# Editing a nanobody against a Flavobacteriaceae lipocalin-like protein

Target, a lipocalin-like protein from Flavobacteriaceae: MKKFILFFAISLTILSCNSDDDAISNETTVVGSWKLIEVYLDPGDGSGDFEPVTSEKIVEFRANGSVLSNGSICQPSPAIGESTSGTYSTEELIIVSEDCVDTELDIQYRLDGNNLILNYPCIEACSEKYVRL

Starting nanobody, numbered sequentially along the chain: EVQLVESGGGLVQPGGSLRLSCTASGMIPQILRMGWYRQAPGNQRELAATIGSNGRIKYADSVKGRFTISRDKNTVYLQMNSLKPEDTAVYYCHLLPVALTGGYAFYWGQGTQVTVSS

A model of the two together, with the target as the first chain:
Amino acid sequence: MKKFILFFAISLTILSCNSDDDAISNETTVVGSWKLIEVYLDPGDGSGDFEPVTSEKIVEFRANGSVLSNGSICQPSPAIGESTSGTYSTEELIIVSEDCVDTELDIQYRLDGNNLILNYPCIEACSEKYVRL
Amino acid sequence: EVQLVESGGGLVQPGGSLRLSCTASGMIPQILRMGWYRQAPGNQRELAATIGSNGRIKYADSVKGRFTISRDKNTVYLQMNSLKPEDTAVYYCHLLPVALTGGYAFYWGQGTQVTVSS
Repeated sequence: MKKFILFFAISLTILSCNSDDDAISNETTVVGSWKLIEVYLDPGDGSGDFEPVTSEKIVEFRANGSVLSNGSICQPSPAIGESTSGTYSTEELIIVSEDCVDTELDIQYRLDGNNLILNYPCIEACSEKYVRL
Repeated sequence: EVQLVESGGGLVQPGGSLRLSCTASGMIPQILRMGWYRQAPGNQRELAATIGSNGRIKYADSVKGRFTISRDKNTVYLQMNSLKPEDTAVYYCHLLPVALTGGYAFYWGQGTQVTVSS
């Protein structure tokens, strides 16, 4: 009798807590405008590192699930003027865009402290780091 | 066209010093990183030293305290002191710029031989 009651209480608590916290945190935290500050590129030997880059590239995550940029959301690039757009998932932490010619692998995103990291599907490791505006 | 011109390699006795230099020329909108990689016979190319646009410096553990990297605009220098036989390698100048096309590219010099012989 004692073990049976504990089993039911644990199950209900686990299901209720995880769903709300994850959904609220992810959507609220990534929503906003982000400015490119660094790029990570590896020349093929594991010696890659983040390097500062001067760029006016901005990526905006909207609460409606859209992502917009004044540059590319398809590959690492500091260039602006050719805007791209797509959608993002807070469950899979990915960006999907029909503007990307090679969309077999999705662009992954994550938050790292006060920074947004975009991981692109390069042959070698390649990433961009952004700061919230 | 971006070009890298290296100088300063040569033959030196253990404990000696050499100074490498490399100048990047051409249309280079932005330099993100310059530095030196090296490749000894039978080994893979490895980082020796790099310097970023914000002055951040990185050394391989094997050269830290003996090598000093510096940069003046488009020219990067490597002061190599207390040289050891294991420092024998071809040293390649490395450049990571923003290219004129608006993307990124890696550029490598032709390499300069450093030989430390006892």

All structures and binding changes were computed by structure prediction, and none was measured experimentally.

## Trial 1: Gln30 to Ser and Gly52 to Tyr

With Gln30 changed to Ser in CDR1 and Gly52 to Tyr in CDR2, the nanobody was predicted to bind much more weakly than the starting design, which remained the template. Gln30 had rested against target Thr54 and hydrogen-bonded to its backbone, while Gly52 grazed target Glu51. The variant had no reliable pose. Serine may have been too short, or tyrosine too bulky.

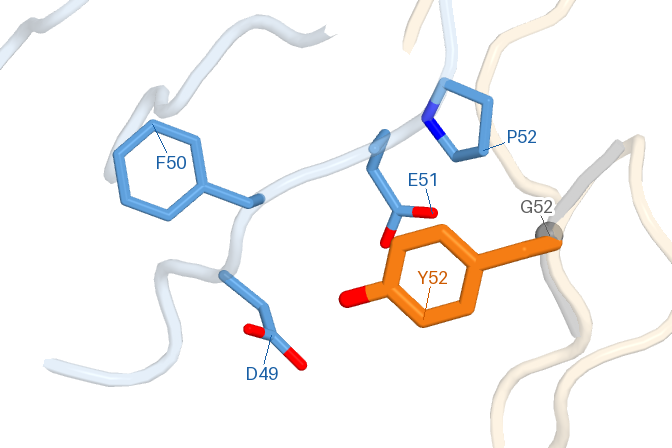
Gly52 to Tyr, overlaid on the template's pose near target Asp49 to Pro52, with the old side chain gray, the new one orange and target residues blue. The close-ups each come from a single predicted structure, whose polar contacts are dashed; only those that persist from model to model count as bonds in the text.

## Trial 2: Leu32 to Met and Val98 to Tyr

Leu32 to Met in CDR1, combined with Val98 to Tyr in CDR3, was strongly disfavored by the calculation. The original side chains had made nonpolar contacts, Leu32 with target Val53 and Val98 with target Pro78. No dependable complex emerged, so the loss could not be traced to either edit.

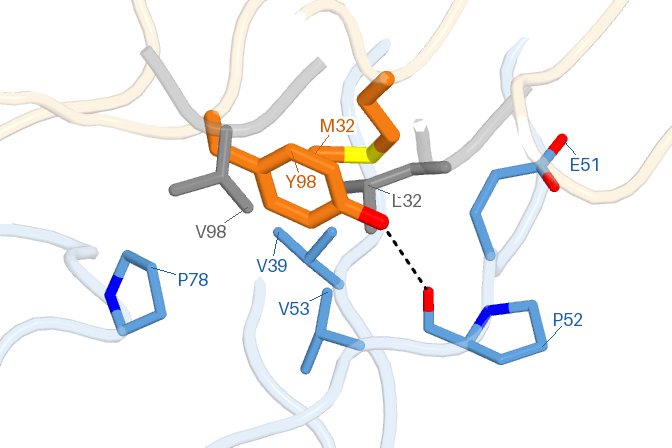
Leu32 to Met and Val98 to Tyr, with target Val39, Glu51, Pro52, Val53 and Pro78.

## Trial 3: Asn54 to Val

The predicted effect of Asn54 to Val, in CDR2, was negative. Both side chains lay against target Pro52, so the contacts did not explain the decline. Valine's branching may have suited the loop less well than asparagine, which tolerates unusual backbone angles.

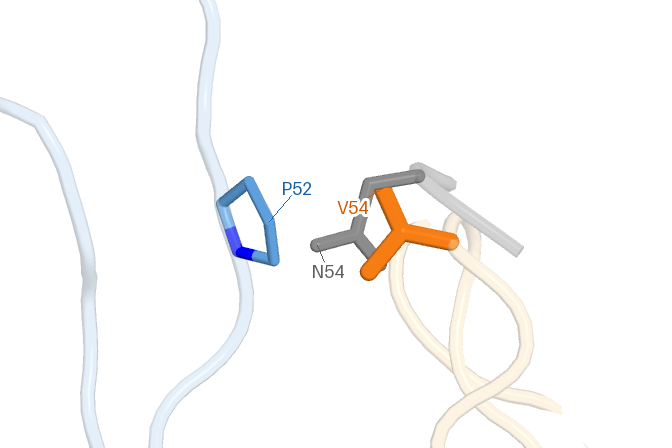
Asn54 to Val beside target Pro52.

## Trial 4: Arg33 to Glu

Arg33 to Glu, in CDR1, was predicted to weaken binding greatly. Arg33 had lain along target Glu51 and formed a salt bridge with it, whereas the variant could not be placed with confidence. Charge reversal probably turned attraction into repulsion beside an acidic target loop.

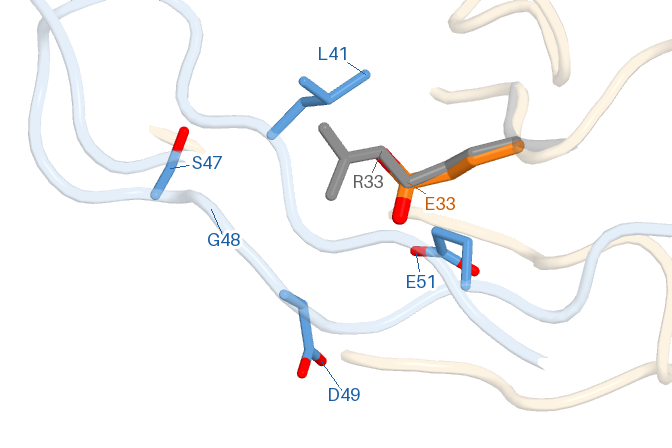
Arg33 to Glu, overlaid on the template's pose near target Leu41, Ser47, Gly48, Asp49 and Glu51.

## Trial 5: Leu96 to Asp and Tyr104 to Leu

The CDR3 edits Leu96 to Asp and Tyr104 to Leu gave a design far inferior by the score. Leu96 had touched target Leu41, and Tyr104 had covered target Val39, Leu41, Pro76, Ser77 and Pro78. No credible binding mode remained. Placing a charge on this largely nonpolar patch and removing the ring were both plausible causes.

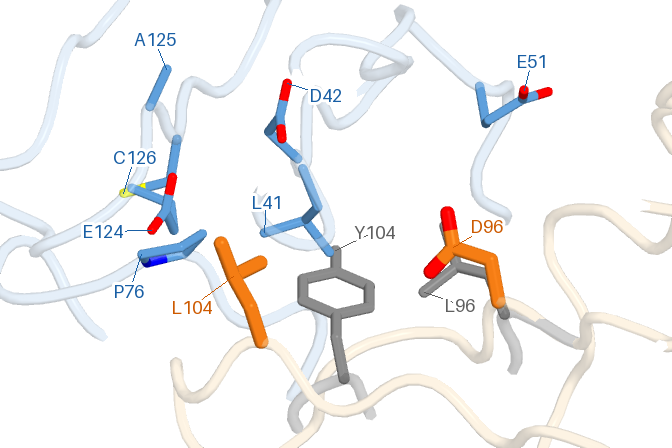
Leu96 to Asp and Tyr104 to Leu, overlaid on the template's pose near target Leu41, Asp42, Glu51, Pro76 and Glu124 to Cys126.

## Trial 6: Pro29 to Phe

Pro29 to Phe, in CDR1, was predicted to strengthen binding, and this design became the template. Proline had made no lasting target contact, but the phenyl ring settled against target Thr54. Binder Gln30 and Arg33 gained hydrogen bonds to the backbone of target Pro52 and Leu41, respectively, and binder Leu32 reached target Glu51. Some packing was lost, including that of Gln30 against target Thr54. The benefit may have come from the ring or from freeing the loop of proline's constraint.

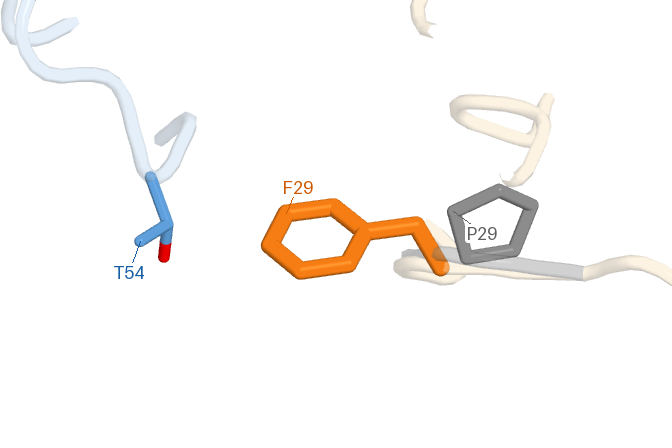
Pro29 to Phe beside target Thr54.

## Trial 7: Gln30 to Glu

The calculation disfavored Gln30 to Glu. Glutamate hydrogen-bonded to target Thr54, but the bond to the target Pro52 backbone disappeared, as did the contact of binder Phe29 with target Thr54. Unlike glutamine, a charged glutamate side chain cannot donate a hydrogen bond, and it may also have been unwelcome on this acidic target.

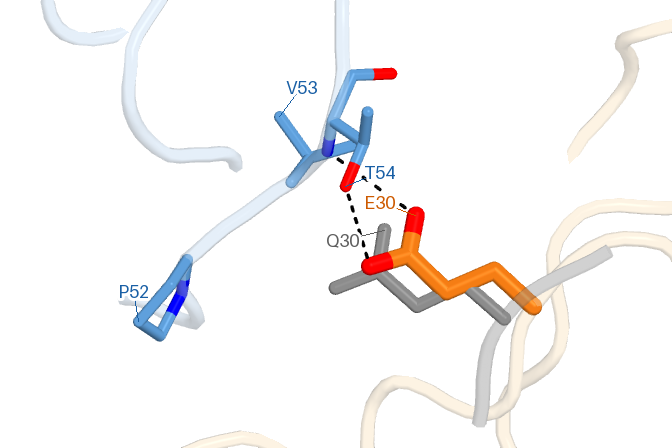
Gln30 to Glu, with target Pro52, Val53 and Thr54.

## Trial 8: Phe106 to His

Phe106 to His, in CDR3, had a large negative predicted effect. Phenylalanine had lain across target Leu41, Asp42 and Pro43. Histidine kept the Leu41 and Pro43 contacts and hydrogen-bonded to the Asp42 backbone. Elsewhere, binder Arg33 exchanged its bonds to the backbone of target Leu41 and Asp49 for a salt bridge with Asp49. In this template, the smaller, more polar ring may have seated the nanobody less well.

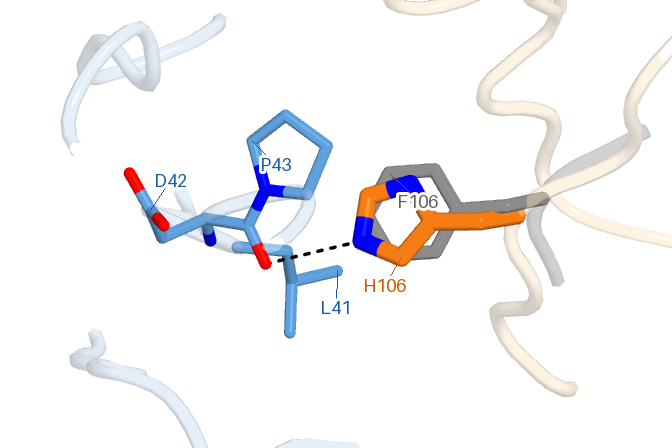
Phe106 to His, with target Leu41, Asp42 and Pro43.

## Trial 9: Leu100 to Pro and Phe106 to His

Pairing Leu100 to Pro with Phe106 to His, both in CDR3, was predicted to weaken binding sharply. Neither leucine nor proline at position 100 engaged the target consistently. His106 touched target Leu41 and Pro43 but not Asp42, and binder Phe29 left target Thr54. Since histidine alone had also fared badly, the proline's own effect was unclear.

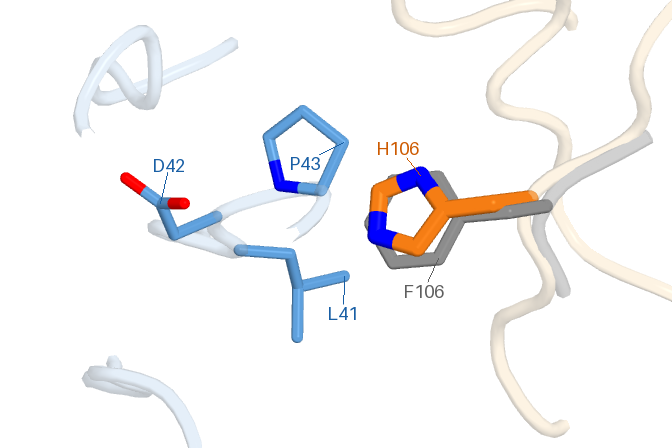
Phe106 to His in the paired variant, with target Leu41, Asp42 and Pro43.

## Trial 10: Phe29 to Tyr and Val98 to Trp

Phe29 to Tyr with Val98 to Trp proved far inferior by the score. Tyr29 lost the contact with target Thr54. Trp98 pressed against target Val53 and Pro78, which valine had only brushed in this template. The added contact thus brought no net benefit, although either edit could have caused the decline.

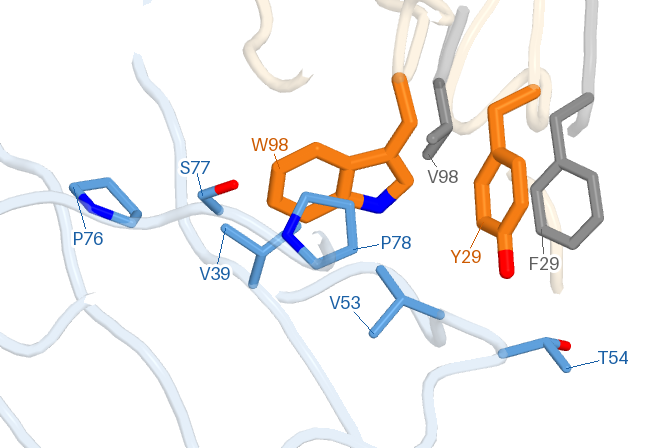
Phe29 to Tyr and Val98 to Trp, with target Val39, Val53, Thr54 and Pro76 to Pro78.

## Trial 11: Gln30 to Met and Phe106 to Lys

A variant carrying Gln30 to Met and Phe106 to Lys was predicted to bind far more weakly. Its position on the target was unresolved. Methionine could not reproduce glutamine's side-chain hydrogen bonding near target Pro52 and Thr54, and lysine put a charge where a ring had covered target Leu41 and Pro43. Either might have been responsible.

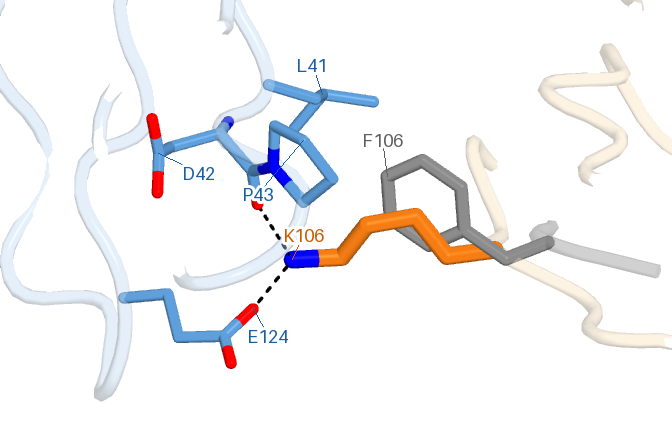
Phe106 to Lys, with target Leu41, Asp42, Pro43 and Glu124.

## Trial 12: Lys58 to Arg and Tyr104 to Phe

Lys58 to Arg in CDR2, together with Tyr104 to Phe, was heavily disfavored by the calculation. Phe104 preserved tyrosine's packing partners. Arg58 kept the hydrogen bond to the target Ser47 backbone and leaned on that residue, but lost lysine's bond to target Gly48 and its contact with target Asp49. This shift was a possible cause, though a role for the missing tyrosine hydroxyl was not excluded.

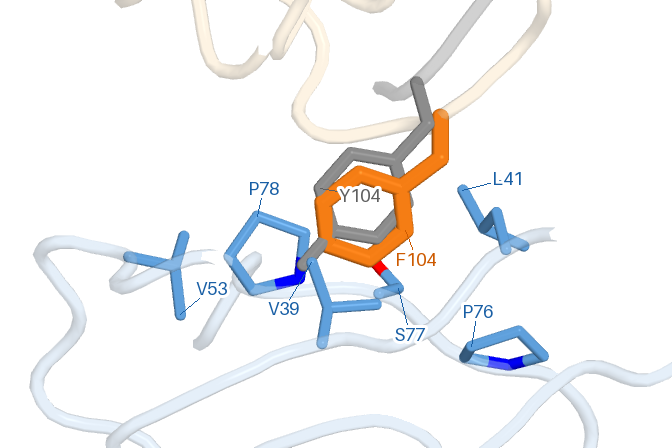
Tyr104 to Phe, with target Val39, Leu41, Val53 and Pro76 to Pro78.

## Trial 13: Phe29 to Leu and Asn54 to His

The predicted effect of Phe29 to Leu with Asn54 to His was negative. Leucine did not maintain the contact with target Thr54, while His54 lay against target Pro52 as asparagine had. The lost contact may have mattered, but trial 3 had shown that an edit at position 54 could be costly even with its contact intact.

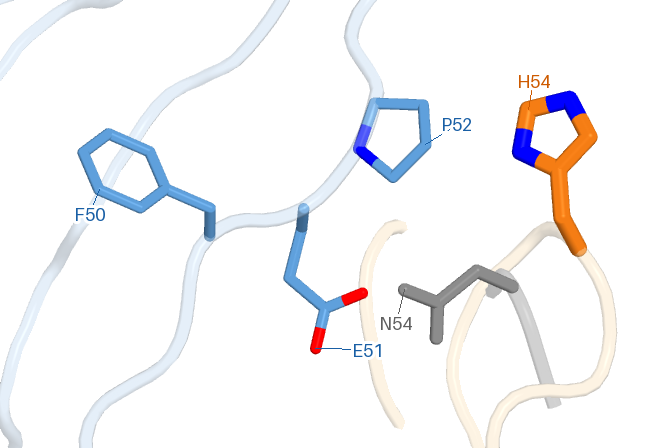
Asn54 to His, with target Phe50, Glu51 and Pro52.

## Trial 14: Pro97 to Ala and Phe106 to His

With Pro97 to Ala and Phe106 to His in CDR3, the nanobody was predicted to bind more tightly, and it became the template. Position 97 had no persistent target contact before or after. His106 touched target Leu41 and Pro43 but gave up Asp42. Binder Gln30 replaced Phe29 against target Thr54, and binder Arg33 bonded to the target Ser47 backbone.

These contacts resembled those of trial 9 and so did not explain the gain. However, the design differed from that of trial 8 only by Ala97, which suggested that removing the proline let CDR3 accommodate histidine. Ala97 was never tested alone.

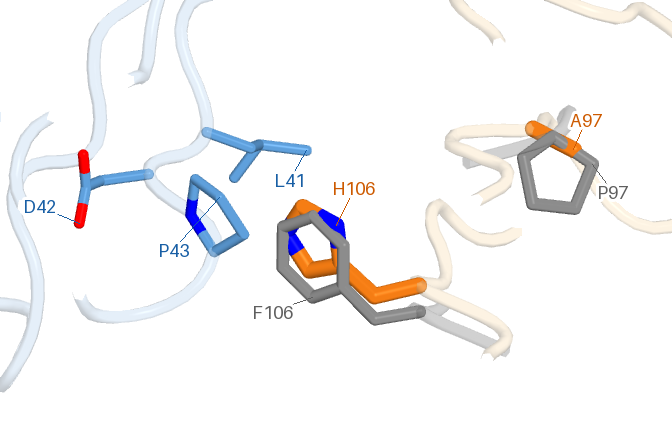
Pro97 to Ala and Phe106 to His, with target Leu41, Asp42 and Pro43.

## Trial 15: Gly52 to Arg and Arg56 to His

The CDR2 edits Gly52 to Arg and Arg56 to His were predicted to weaken binding. Where glycine had scarcely reached the target, Arg52 formed salt bridges with target Glu38 and Glu51 and bonded to the target Phe50 backbone. His56, however, lost arginine's salt bridge with target Asp49 and its bond to Phe50, and binder Trp108 left target Pro43. The new charge pairs apparently did not compensate.

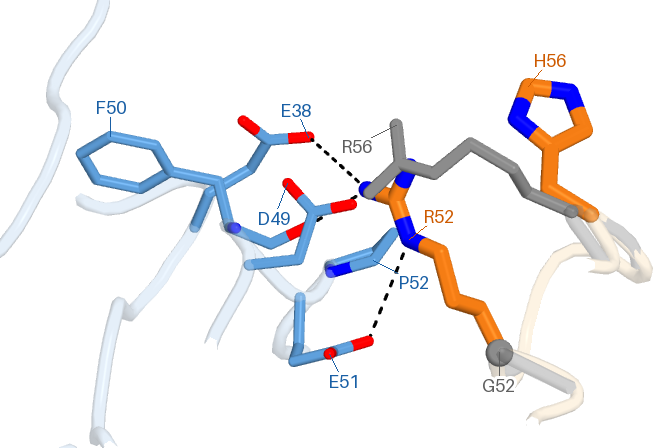
Gly52 to Arg and Arg56 to His, with target Glu38 and Asp49 to Pro52.

## The final design and the target's preferences

The best design came from trial 14 and carried Pro29 to Phe, Pro97 to Ala and Phe106 to His. It was superior to the start by the score, and its interface was predicted with confidence.

Final sequence: EVQLVESGGGLVQPGGSLRLSCTASGMIFQILRMGWYRQAPGNQRELAATIGSNGRIKYADSVKGRFTISRDKNTVYLQMNSLKPEDTAVYYCHLLAVALTGGYAHYWGQGTQVTVSS

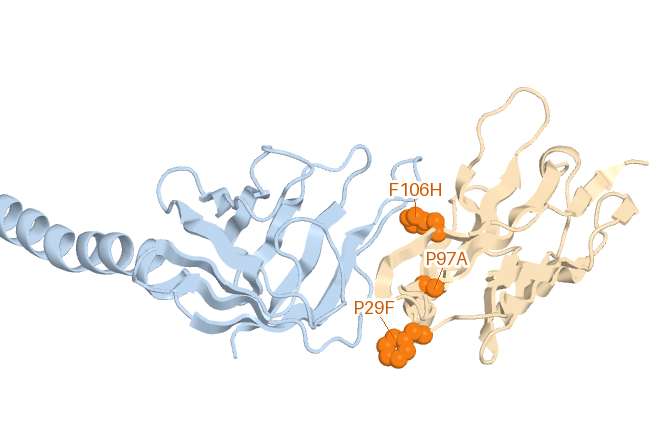
The whole final complex, with the target pale blue, the binder pale orange and side chains that differ from the start as orange spheres.

The predictions favored positive charge facing the target's acidic loop, with binder Arg33 at target Glu51 and binder Arg56 at target Asp49. They also favored neutral amides, with binder Gln30 at target Thr54 and binder Asn54 at target Pro52. Binder Leu32, Leu96, Val98 and Tyr104 supplied nonpolar and aromatic cover for target Val39, Leu41, Val53 and Pro76 to Pro78, though they were edited only in pairs. A ring at binder position 106 met target Leu41 and Pro43, while framework Tyr37, Leu47 and Trp108 bordered target Ser47 and Pro43.

The calculations argued against acids at binder positions 30 and 33, valine at 54, and histidine at 106 unless Ala97 accompanied it. With less certainty, they disfavored charges at 96 and 106, large aromatics at 98, and even conservative changes at 58 and 104 together. Both predicted gains involved replacing a loop proline that made no stable target contact, which suggested that loop shape mattered alongside the contacts themselves.